# Side-chain swaps in an antibody against Pucciniales DMC1

The starting design is an antibody Fv, a pair of heavy and light variable domains, modeled against the meiotic recombination protein DMC1 from Pucciniales. The target sequence may be just one domain of that protein. All structures here are computed, so every effect on binding is a prediction and not a measurement.

Target sequence: MSADSETRFFTDVDALQDLGISAQDIKKLKEGGFATVKAVLTASRRQLANIKGISETKVEKIKDSASKLSGPSFKTG

Starting design: VH: EVQLVESGGGLVQPGGSLRLSCAASGFTLSNYRMHWVRQAPGKGLEWVAVVIPKIGIINYADSVKGRFTISADTSKNTAYLQMNSLRAEDTAVYYCSRDEFPSSGPSYYWGQGTLVTVSS VL: DIQMTQSPSSLSASVGDRVTITCRASQDIFEYLAWYQQKPGKAPKLLIYSADKLQSGVPSRFSGSRSGTDFTLTISSLQPEDFATYYCQQYGGSGGVTTFGQGTKVEIK

Folding the sequences together gives this model.
Amino acid sequence: MSADSETRFFTDVDALQDLGISAQDIKKLKEGGFATVKAVLTASRRQLANIKGISETKVEKIKDSASKLSGPSFKTG
Amino acid sequence: EVQLVESGGGLVQPGGSLRLSCAASGFTLSNYRMHWVRQAPGKGLEWVAVVIPKIGIINYADSVKGRFTISADTSKNTAYLQMNSLRAEDTAVYYCSRDEFPSSGPSYYWGQGTLVTVSS
Amino acid sequence: DIQMTQSPSSLSASVGDRVTITCRASQDIFEYLAWYQQKPGKAPKLLIYSADKLQSGVPSRFSGSRSGTDFTLTISSLQPEDFATYYCQQYGGSGGVTTFGQGTKVEIK
């Protein structure tokens, strides 16, 4: 994992907007205690699904988006 | 220190093409949203395009879509704006900027701008 | 597309005056609004981000506020160096899409 990828790992959860997560859903994540991309990645799917207004389908999209932001560089970098 | 330097501006006839460069130093360009913003003489700021190299996102203002192409070359730490089918209304100073979203503001670092004049 | 309506287009004021500039967004942009100052021949300078957060190094006489989709930049006591054009910018669009207001030219009497 590059230093730049690790920097994005700790970024504000607002960064998920670039990947199509709505500002409304980001507000719900923050109110639920998930203020960073790291917090979203380390949370269980059940924890995220407990947030009012966050469906199972949204949890999948949110976790996928967080993974893309913190994803590794090209393999065998 | 973070620096952005635009180049490639000049005088071009309508229908012509020009390629602008935004050379970045002091940071890794591919980790940020990079913008082009233009300003016609005596007019306001107009957003033109963004590239987010890390996640492969590119977006354009409607006024330039289909004519302009933004890109980034990570090996040269440089963003580009290829401008084709130029019109008189494209005459402006072109700035590149680094977007600080989401950690602080959107555009804190700007270059000095490069002038593009489209005239017969 | 999110439209930003900025007003007034220009104003004249004296040193020491309280100056207020407004922007209205065509839809909810939450707190994703910035204010810039631009002097002739220079690139824009970021003053305020997230509607009301003062950028480091910006004098405290500048402040921002939000009420729904209405945003305000206030200069509490205008100084001679505040002669400039001011722009709002929304950045709540997906994929880095953003819109500037039309600008407000502030002239010192």

Binder residues carry H: for the heavy chain or L: for the light chain, while target residues have no prefix. Numbering is sequential along each chain and follows no antibody scheme.

The Fv sits on a largely helical patch. On the heavy side, H:R33 forms a salt bridge with D18, H:I52 rests against the same aspartate, and H:I55 covers D18, L19 and L69. In CDR-H3, H:F101 meets D14, and H:P102 lies against D12, D14 and A15.

On the light side, L:F30 leans on A23 and Q24. L:Y32 lies against D14 and Q17 and hydrogen-bonds to both, L:S94 hydrogen-bonds to the Q17 backbone, and L:E31 sits near the like-charged D14.

Each candidate makes one swap in the running best, initially this design, and is compared with it.

## H:K54->D

With H:K54->D in CDR-H2, computed binding goes down. The lysine only grazes L69, and the shorter aspartate makes no lasting target contact. So small a loss explains little, although a new negative charge may be unwelcome near the target's acidic residues. The starting design remains the running best.

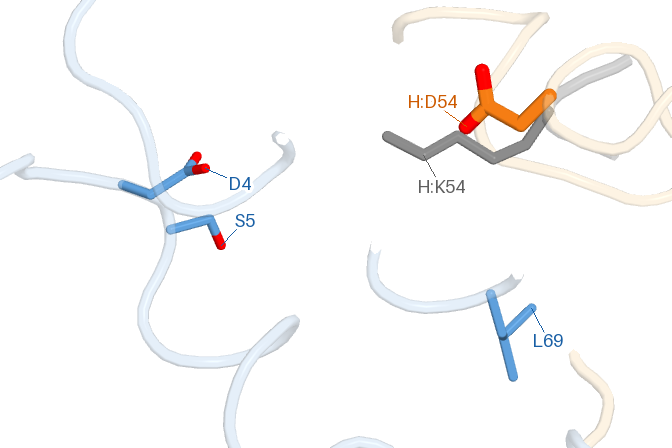
H:K54->D with target D4, S5 and L69; in the close-ups, the old side chain is gray, the new one orange and target residues blue. These views use one predicted model apiece and draw its polar contacts as dashes; the text goes by what most predictions agree on, which may be fewer bonds.

## L:G92->S

L:G92->S in CDR-L3 leaves predicted binding about level. Glycine and serine both just brush Q17. The pose shifts, bringing H:K54 against F9, H:P102 against R8 and L:E31 into a salt bridge with K27, but these additions bring no net benefit. A small side chain seems tolerated here, and the swap is not kept.

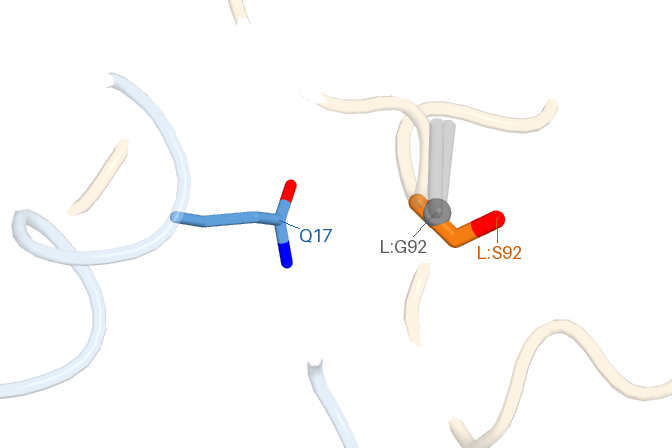
L:G92->S beside target Q17.

## L:G96->D

The L:G96->D candidate scores far below the running best. The CDR-L3 glycine lies at the edge of D18, and with aspartate the complex has no reliable modeled arrangement. Repulsion between the carboxylates is a plausible cause, as is losing glycine's backbone freedom. The glycine stays.

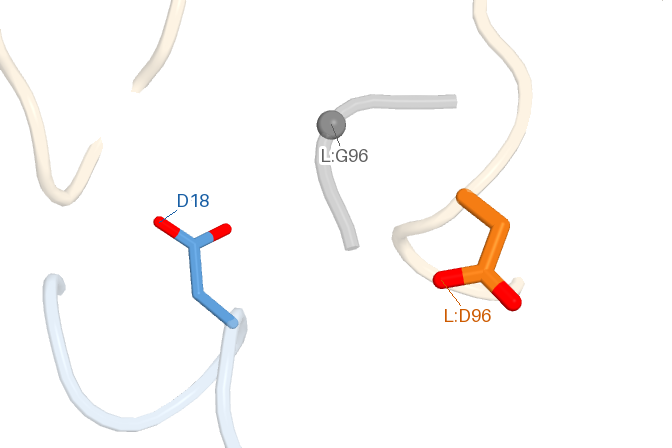
L:G96->D near target D18, with the variant overlaid on the earlier design's pose.

## L:Y32->H

L:Y32->H in CDR-L1 is predicted to impair binding severely. Tyrosine offers D14 and Q17 both a broad ring and hydrogen bonds. Histidine is also aromatic and polar, but it is shorter and probably cannot span the same partners. The variant cannot be placed on the target with confidence, and tyrosine is retained.

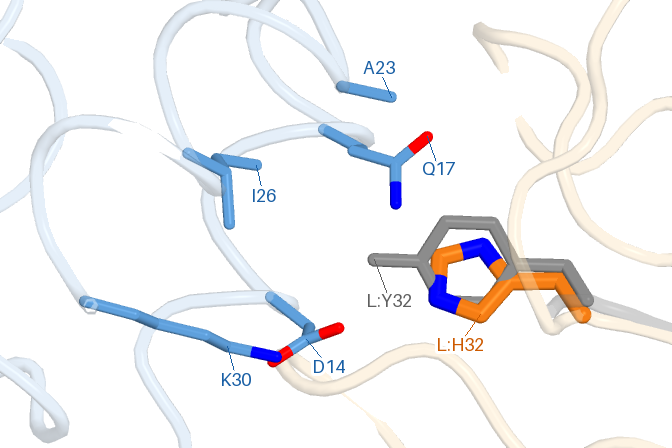
L:Y32->H overlaid on the earlier design's pose, with target D14, Q17, A23, I26 and K30.

## L:F30->E

Predicted binding is much weaker after L:F30->E. The phenylalanine ring of CDR-L1 covers A23 and Q24, whereas the glutamate variant has no dependable pose. A carboxylate is costly to remove from water and likely makes a poor cover for an alanine methyl group, even with the target's K27 nearby. The swap is dropped.

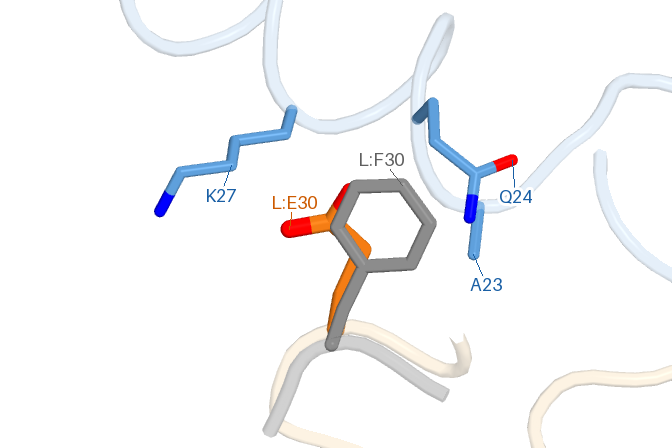
L:F30->E with target A23, Q24 and K27.

## H:S104->P

With H:S104->P in CDR-H3, computed binding goes up. Serine has no persistent target contact, while proline nestles against D14 and Q17. Its ring adds nonpolar surface and restricts the backbone, which may hold the loop in a useful shape.

The pose also shifts. H:P102 trades D12 and D14 for T11, H:F101 leaves D14, L:F30 reaches K27, and H:K54 approaches the like-charged R8. The gain may therefore reflect the whole reseating as well as the proline's own contacts. This candidate becomes the running best.

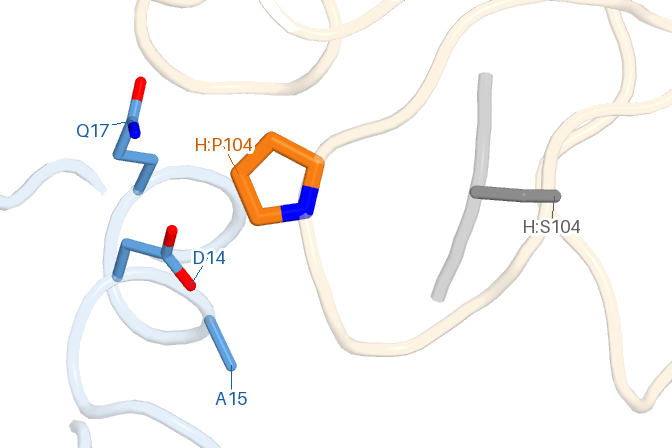
H:S104->P with target D14, A15 and Q17, the old binder overlaid on the new pose.

## L:Y91->T

L:Y91->T in CDR-L3 scores well below the new running best, a large drop. Tyrosine only skims Q17, and threonine has no stable target contact. In the shifted pose, H:K54 and H:I55 meet L69 and H:P102 meets D12, but H:P102 loses A15 and L:S94 loses G20. Such distant changes suggest that the tyrosine supports the surrounding loops. It stays in place.

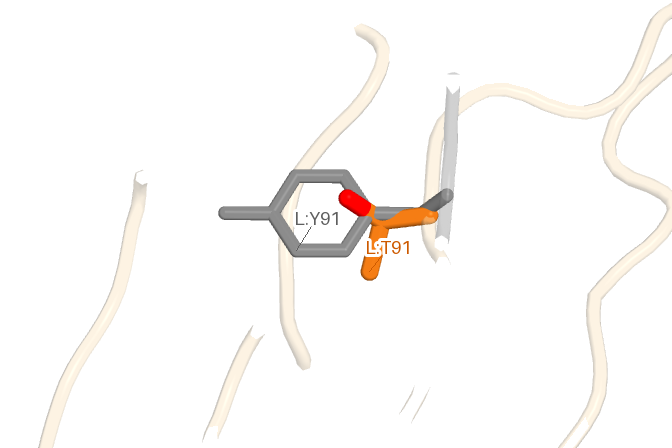
L:Y91->T, with no target residue near enough to appear.

## H:I55->H

Computed binding is essentially unchanged by H:I55->H in CDR-H2. Isoleucine rests on D18 and L19, while histidine rests on L19 and L69. Elsewhere, H:R33 settles against D18 and H:S103 hydrogen-bonds to D14. Either a branched chain or a flat ring appears able to cover this leucine-rich edge. The running best keeps isoleucine.

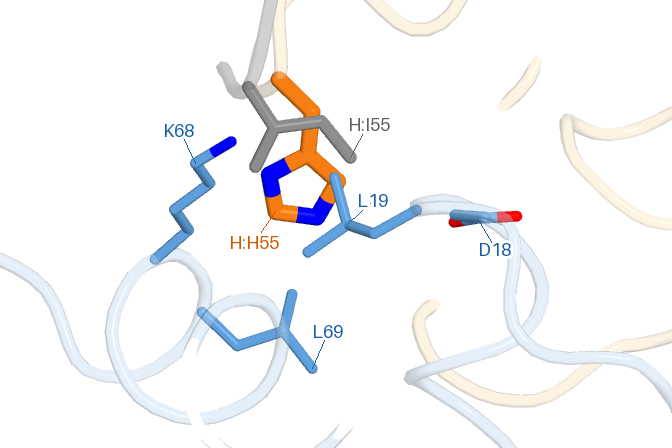
H:I55->H among target D18, L19, K68 and L69.

## L:F30->Y

L:F30->Y scores about even with the running best. Both rings lie across A23, Q24 and K27, and the added hydroxyl finds no evident partner. Together with the glutamate result, this suggests that the aromatic face is what counts. Phenylalanine is carried forward.

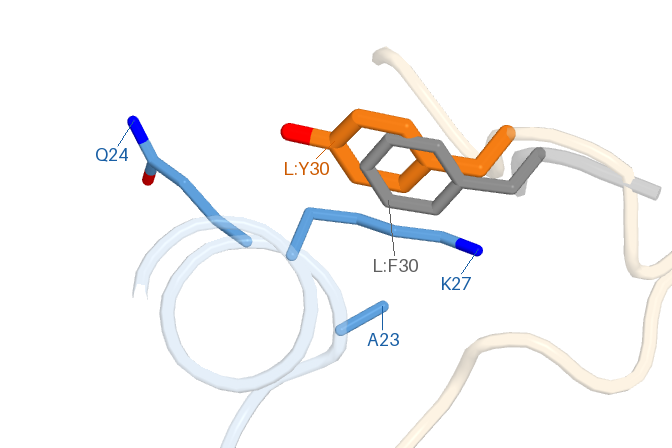
L:F30->Y alongside target A23, Q24 and K27.

## H:R33->Y

After H:R33->Y in CDR-H1, computed binding goes down sharply. Arginine pairs its positive charge with D18, and the tyrosine variant yields no trustworthy pose. A neutral ring cannot replace a salt bridge, so the pair probably anchors the heavy chain. Arginine remains.

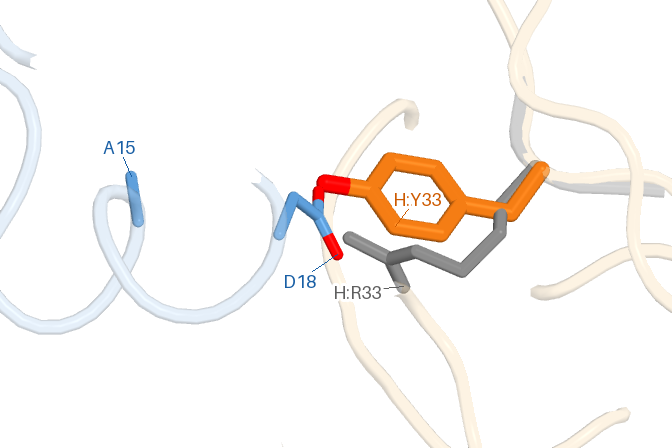
H:R33->Y overlaid on the earlier design's pose, with target A15 and D18.

## H:S103->N

For H:S103->N in CDR-H3, predicted binding is far weaker. Serine lightly touches T11, D12, D14 and A15. Asparagine gains a hydrogen bond to the D12 backbone, and the pose shifts, taking H:K54 away from R8. Both contact changes look favorable and do not explain the result. The larger amide may simply fit this close approach poorly, and serine is kept.

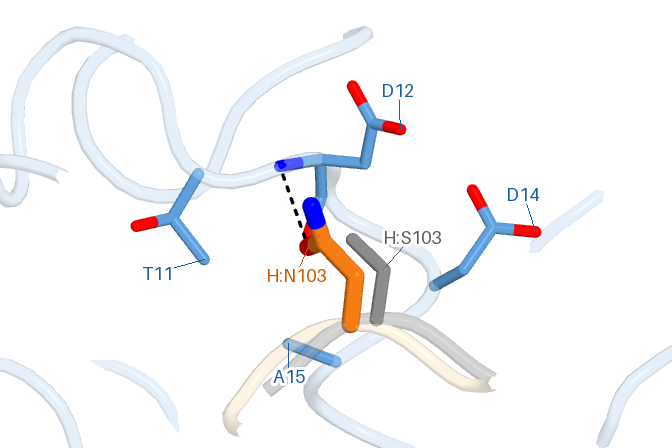
H:S103->N with target T11, D12, D14 and A15.

## L:G95->L

L:G95->L in CDR-L3 is predicted to improve binding. Glycine already forms a backbone-to-backbone hydrogen bond with Q17. Leucine preserves it and lays its side chain against L19 and G20. Because the target's glycine has no side chain, it leaves an accessible surface, and covering that along with L19 plausibly explains the gain. The running best now carries L:L95 as well as H:P104.

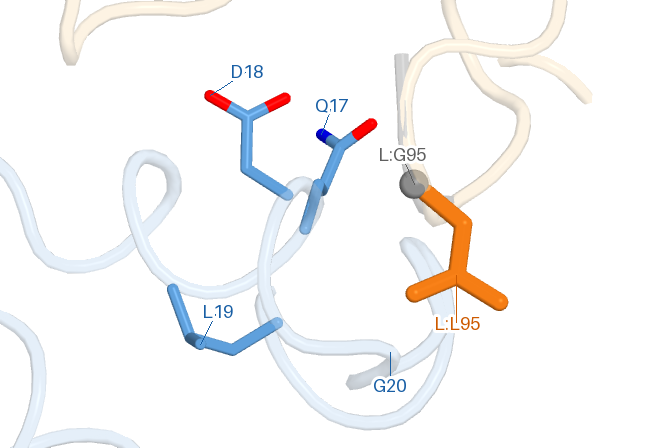
L:G95->L with target Q17, D18, L19 and G20.

## L:G92->L

With L:G92->L, the candidate scores far below the running best. Glycine just skirts Q17 and A23, whereas leucine presses against A23. H:I57 picks up L19, but H:I55 loses D18, L:F30 loses Q24, and the salt bridge from L:E31 to K27 breaks. Since serine was tolerated in the starting design, bulk is the likely problem. Glycine is retained.

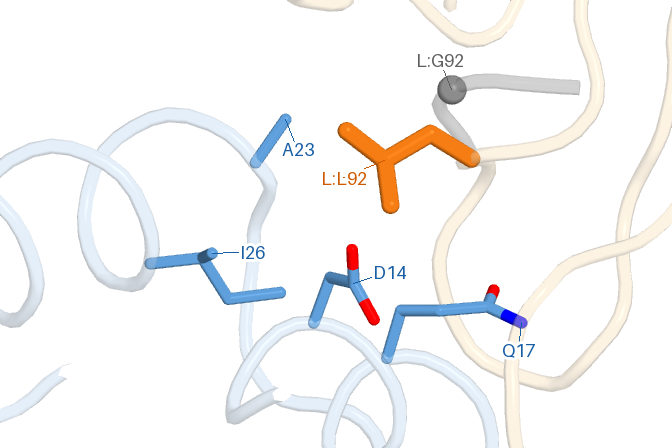
L:G92->L with target D14, Q17, A23 and I26.

## H:P102->S

H:P102->S in CDR-H3 makes predicted binding much weaker. Proline fits against T11, A15 and L69, while serine holds only T11. The pose shifts, and H:R33 moves against D18 but also close to the positive R8. Losing nonpolar contact and loop rigidity could both contribute, so the proline stays.

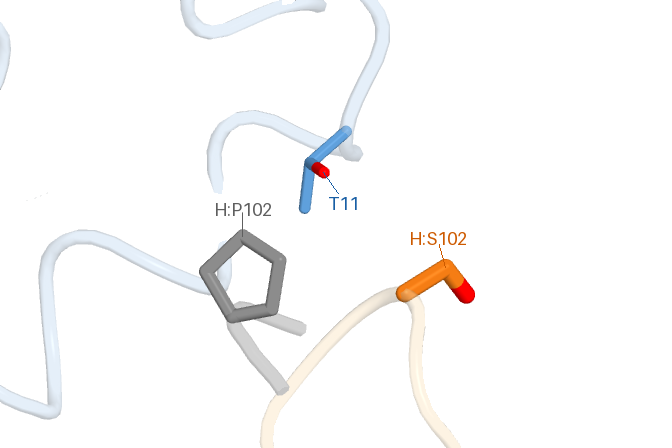
H:P102->S beside target T11, the old binder overlaid on the new pose.

## L:G93->F

Computed binding goes down with L:G93->F in CDR-L3. Both residues make only glancing contact with Q17, so the ring buys no useful interface. The contacts do not account for the decline, though the loop may need glycine's flexibility. The running best is unchanged.

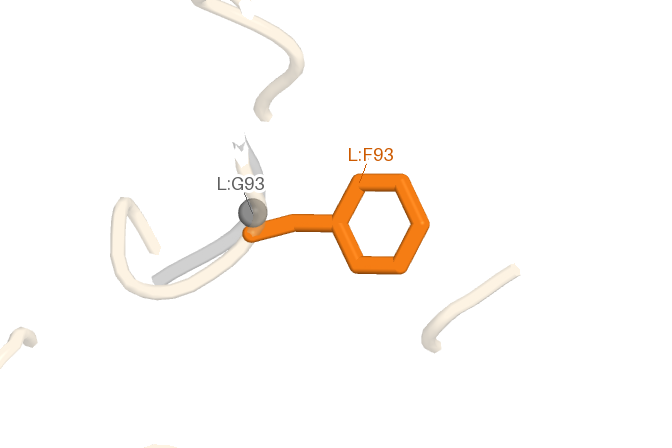
L:G93->F, with no target residue within drawing range.

## L:Y91->D

L:Y91->D is predicted to impair binding greatly. Tyrosine's faint contact with Q17 disappears with aspartate. L:Y32 gains contact and a hydrogen bond with Q17, but H:P104 loses that residue and L:E31 loses its bridge to K27. As with threonine, a short side chain seems to unsettle other parts of the interface. The swap is discarded.

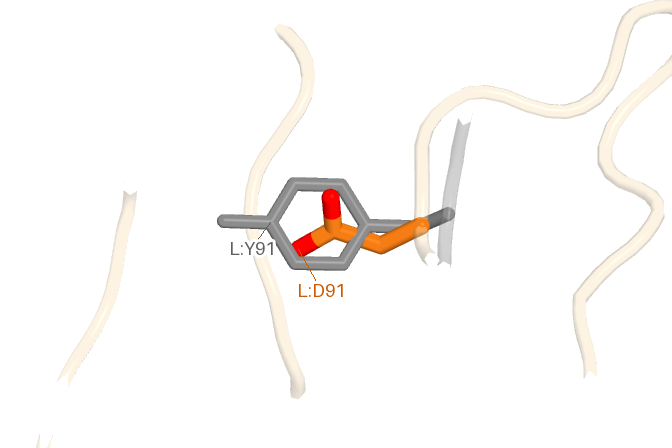
L:Y91->D, with no target residue close enough to show.

## L:Y91->Q

The L:Y91->Q candidate scores below the running best. Glutamine keeps the light touch on Q17, and L:Y32 gains K27, but H:P104 again loses Q17. The penalty is milder than for threonine or aspartate, perhaps because a longer chain replaces more of the ring's volume. Tyrosine remains.

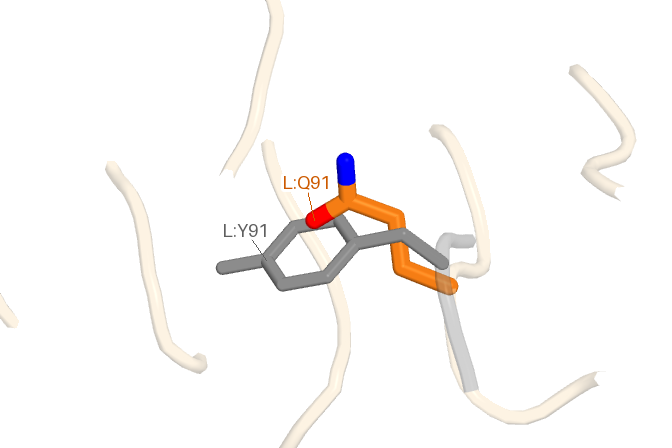
L:Y91->Q, with no target residue near enough to be drawn.

## The resulting design

The overall best combines H:S104->P and L:G95->L. Its predicted binding is far stronger than that of the starting design, and its interface is modeled with confidence.

Final design: VH: EVQLVESGGGLVQPGGSLRLSCAASGFTLSNYRMHWVRQAPGKGLEWVAVVIPKIGIINYADSVKGRFTISADTSKNTAYLQMNSLRAEDTAVYYCSRDEFPSPGPSYYWGQGTLVTVSS VL: DIQMTQSPSSLSASVGDRVTITCRASQDIFEYLAWYQQKPGKAPKLLIYSADKLQSGVPSRFSGSRSGTDFTLTISSLQPEDFATYYCQQYGGSLGVTTFGQGTKVEIK

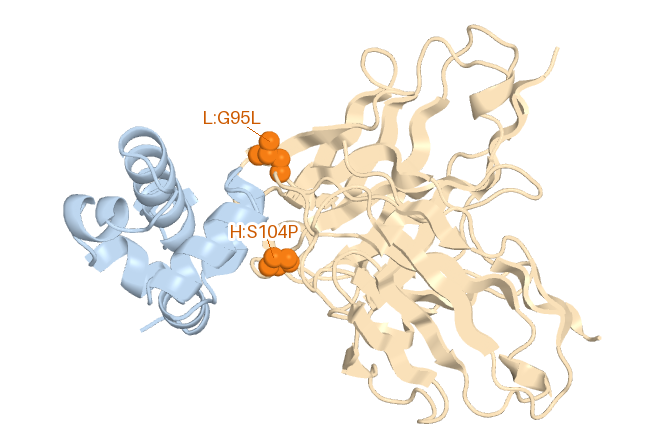
The final complex, with the target pale blue, the binder pale orange and the side chains that differ from the start as orange spheres.

## What this target wants from a binder

The predictions favor a positive partner for D18, supplied by H:R33, with H:I52, H:I55 and H:F101 gathered around the same aspartate. H:I55 also covers L19 and makes a backbone hydrogen bond to K68, and histidine is a comparable option there. In CDR-H3, they favor compact rings on either side of a small H:S103: H:P102 against T11, A15 and L69, and H:P104 against D14 and Q17.

In the light chain, they favor an aromatic at L:30 over A23, Q24 and K27, and tyrosine at L:32 to hydrogen-bond with D14. L:E31 pairs with K27 in the model, though it is never swapped. Leucine at L:95 covers L19 and G20 while keeping the backbone bond to Q17.

The predictions argue against acidic side chains at H:54, L:30, L:91 and L:96, against extra bulk at H:103, L:92 and L:93, and against replacing L:Y91, despite its minimal target contact. What they favor is modest nonpolar surface added where the target has room, with the existing anchors left intact.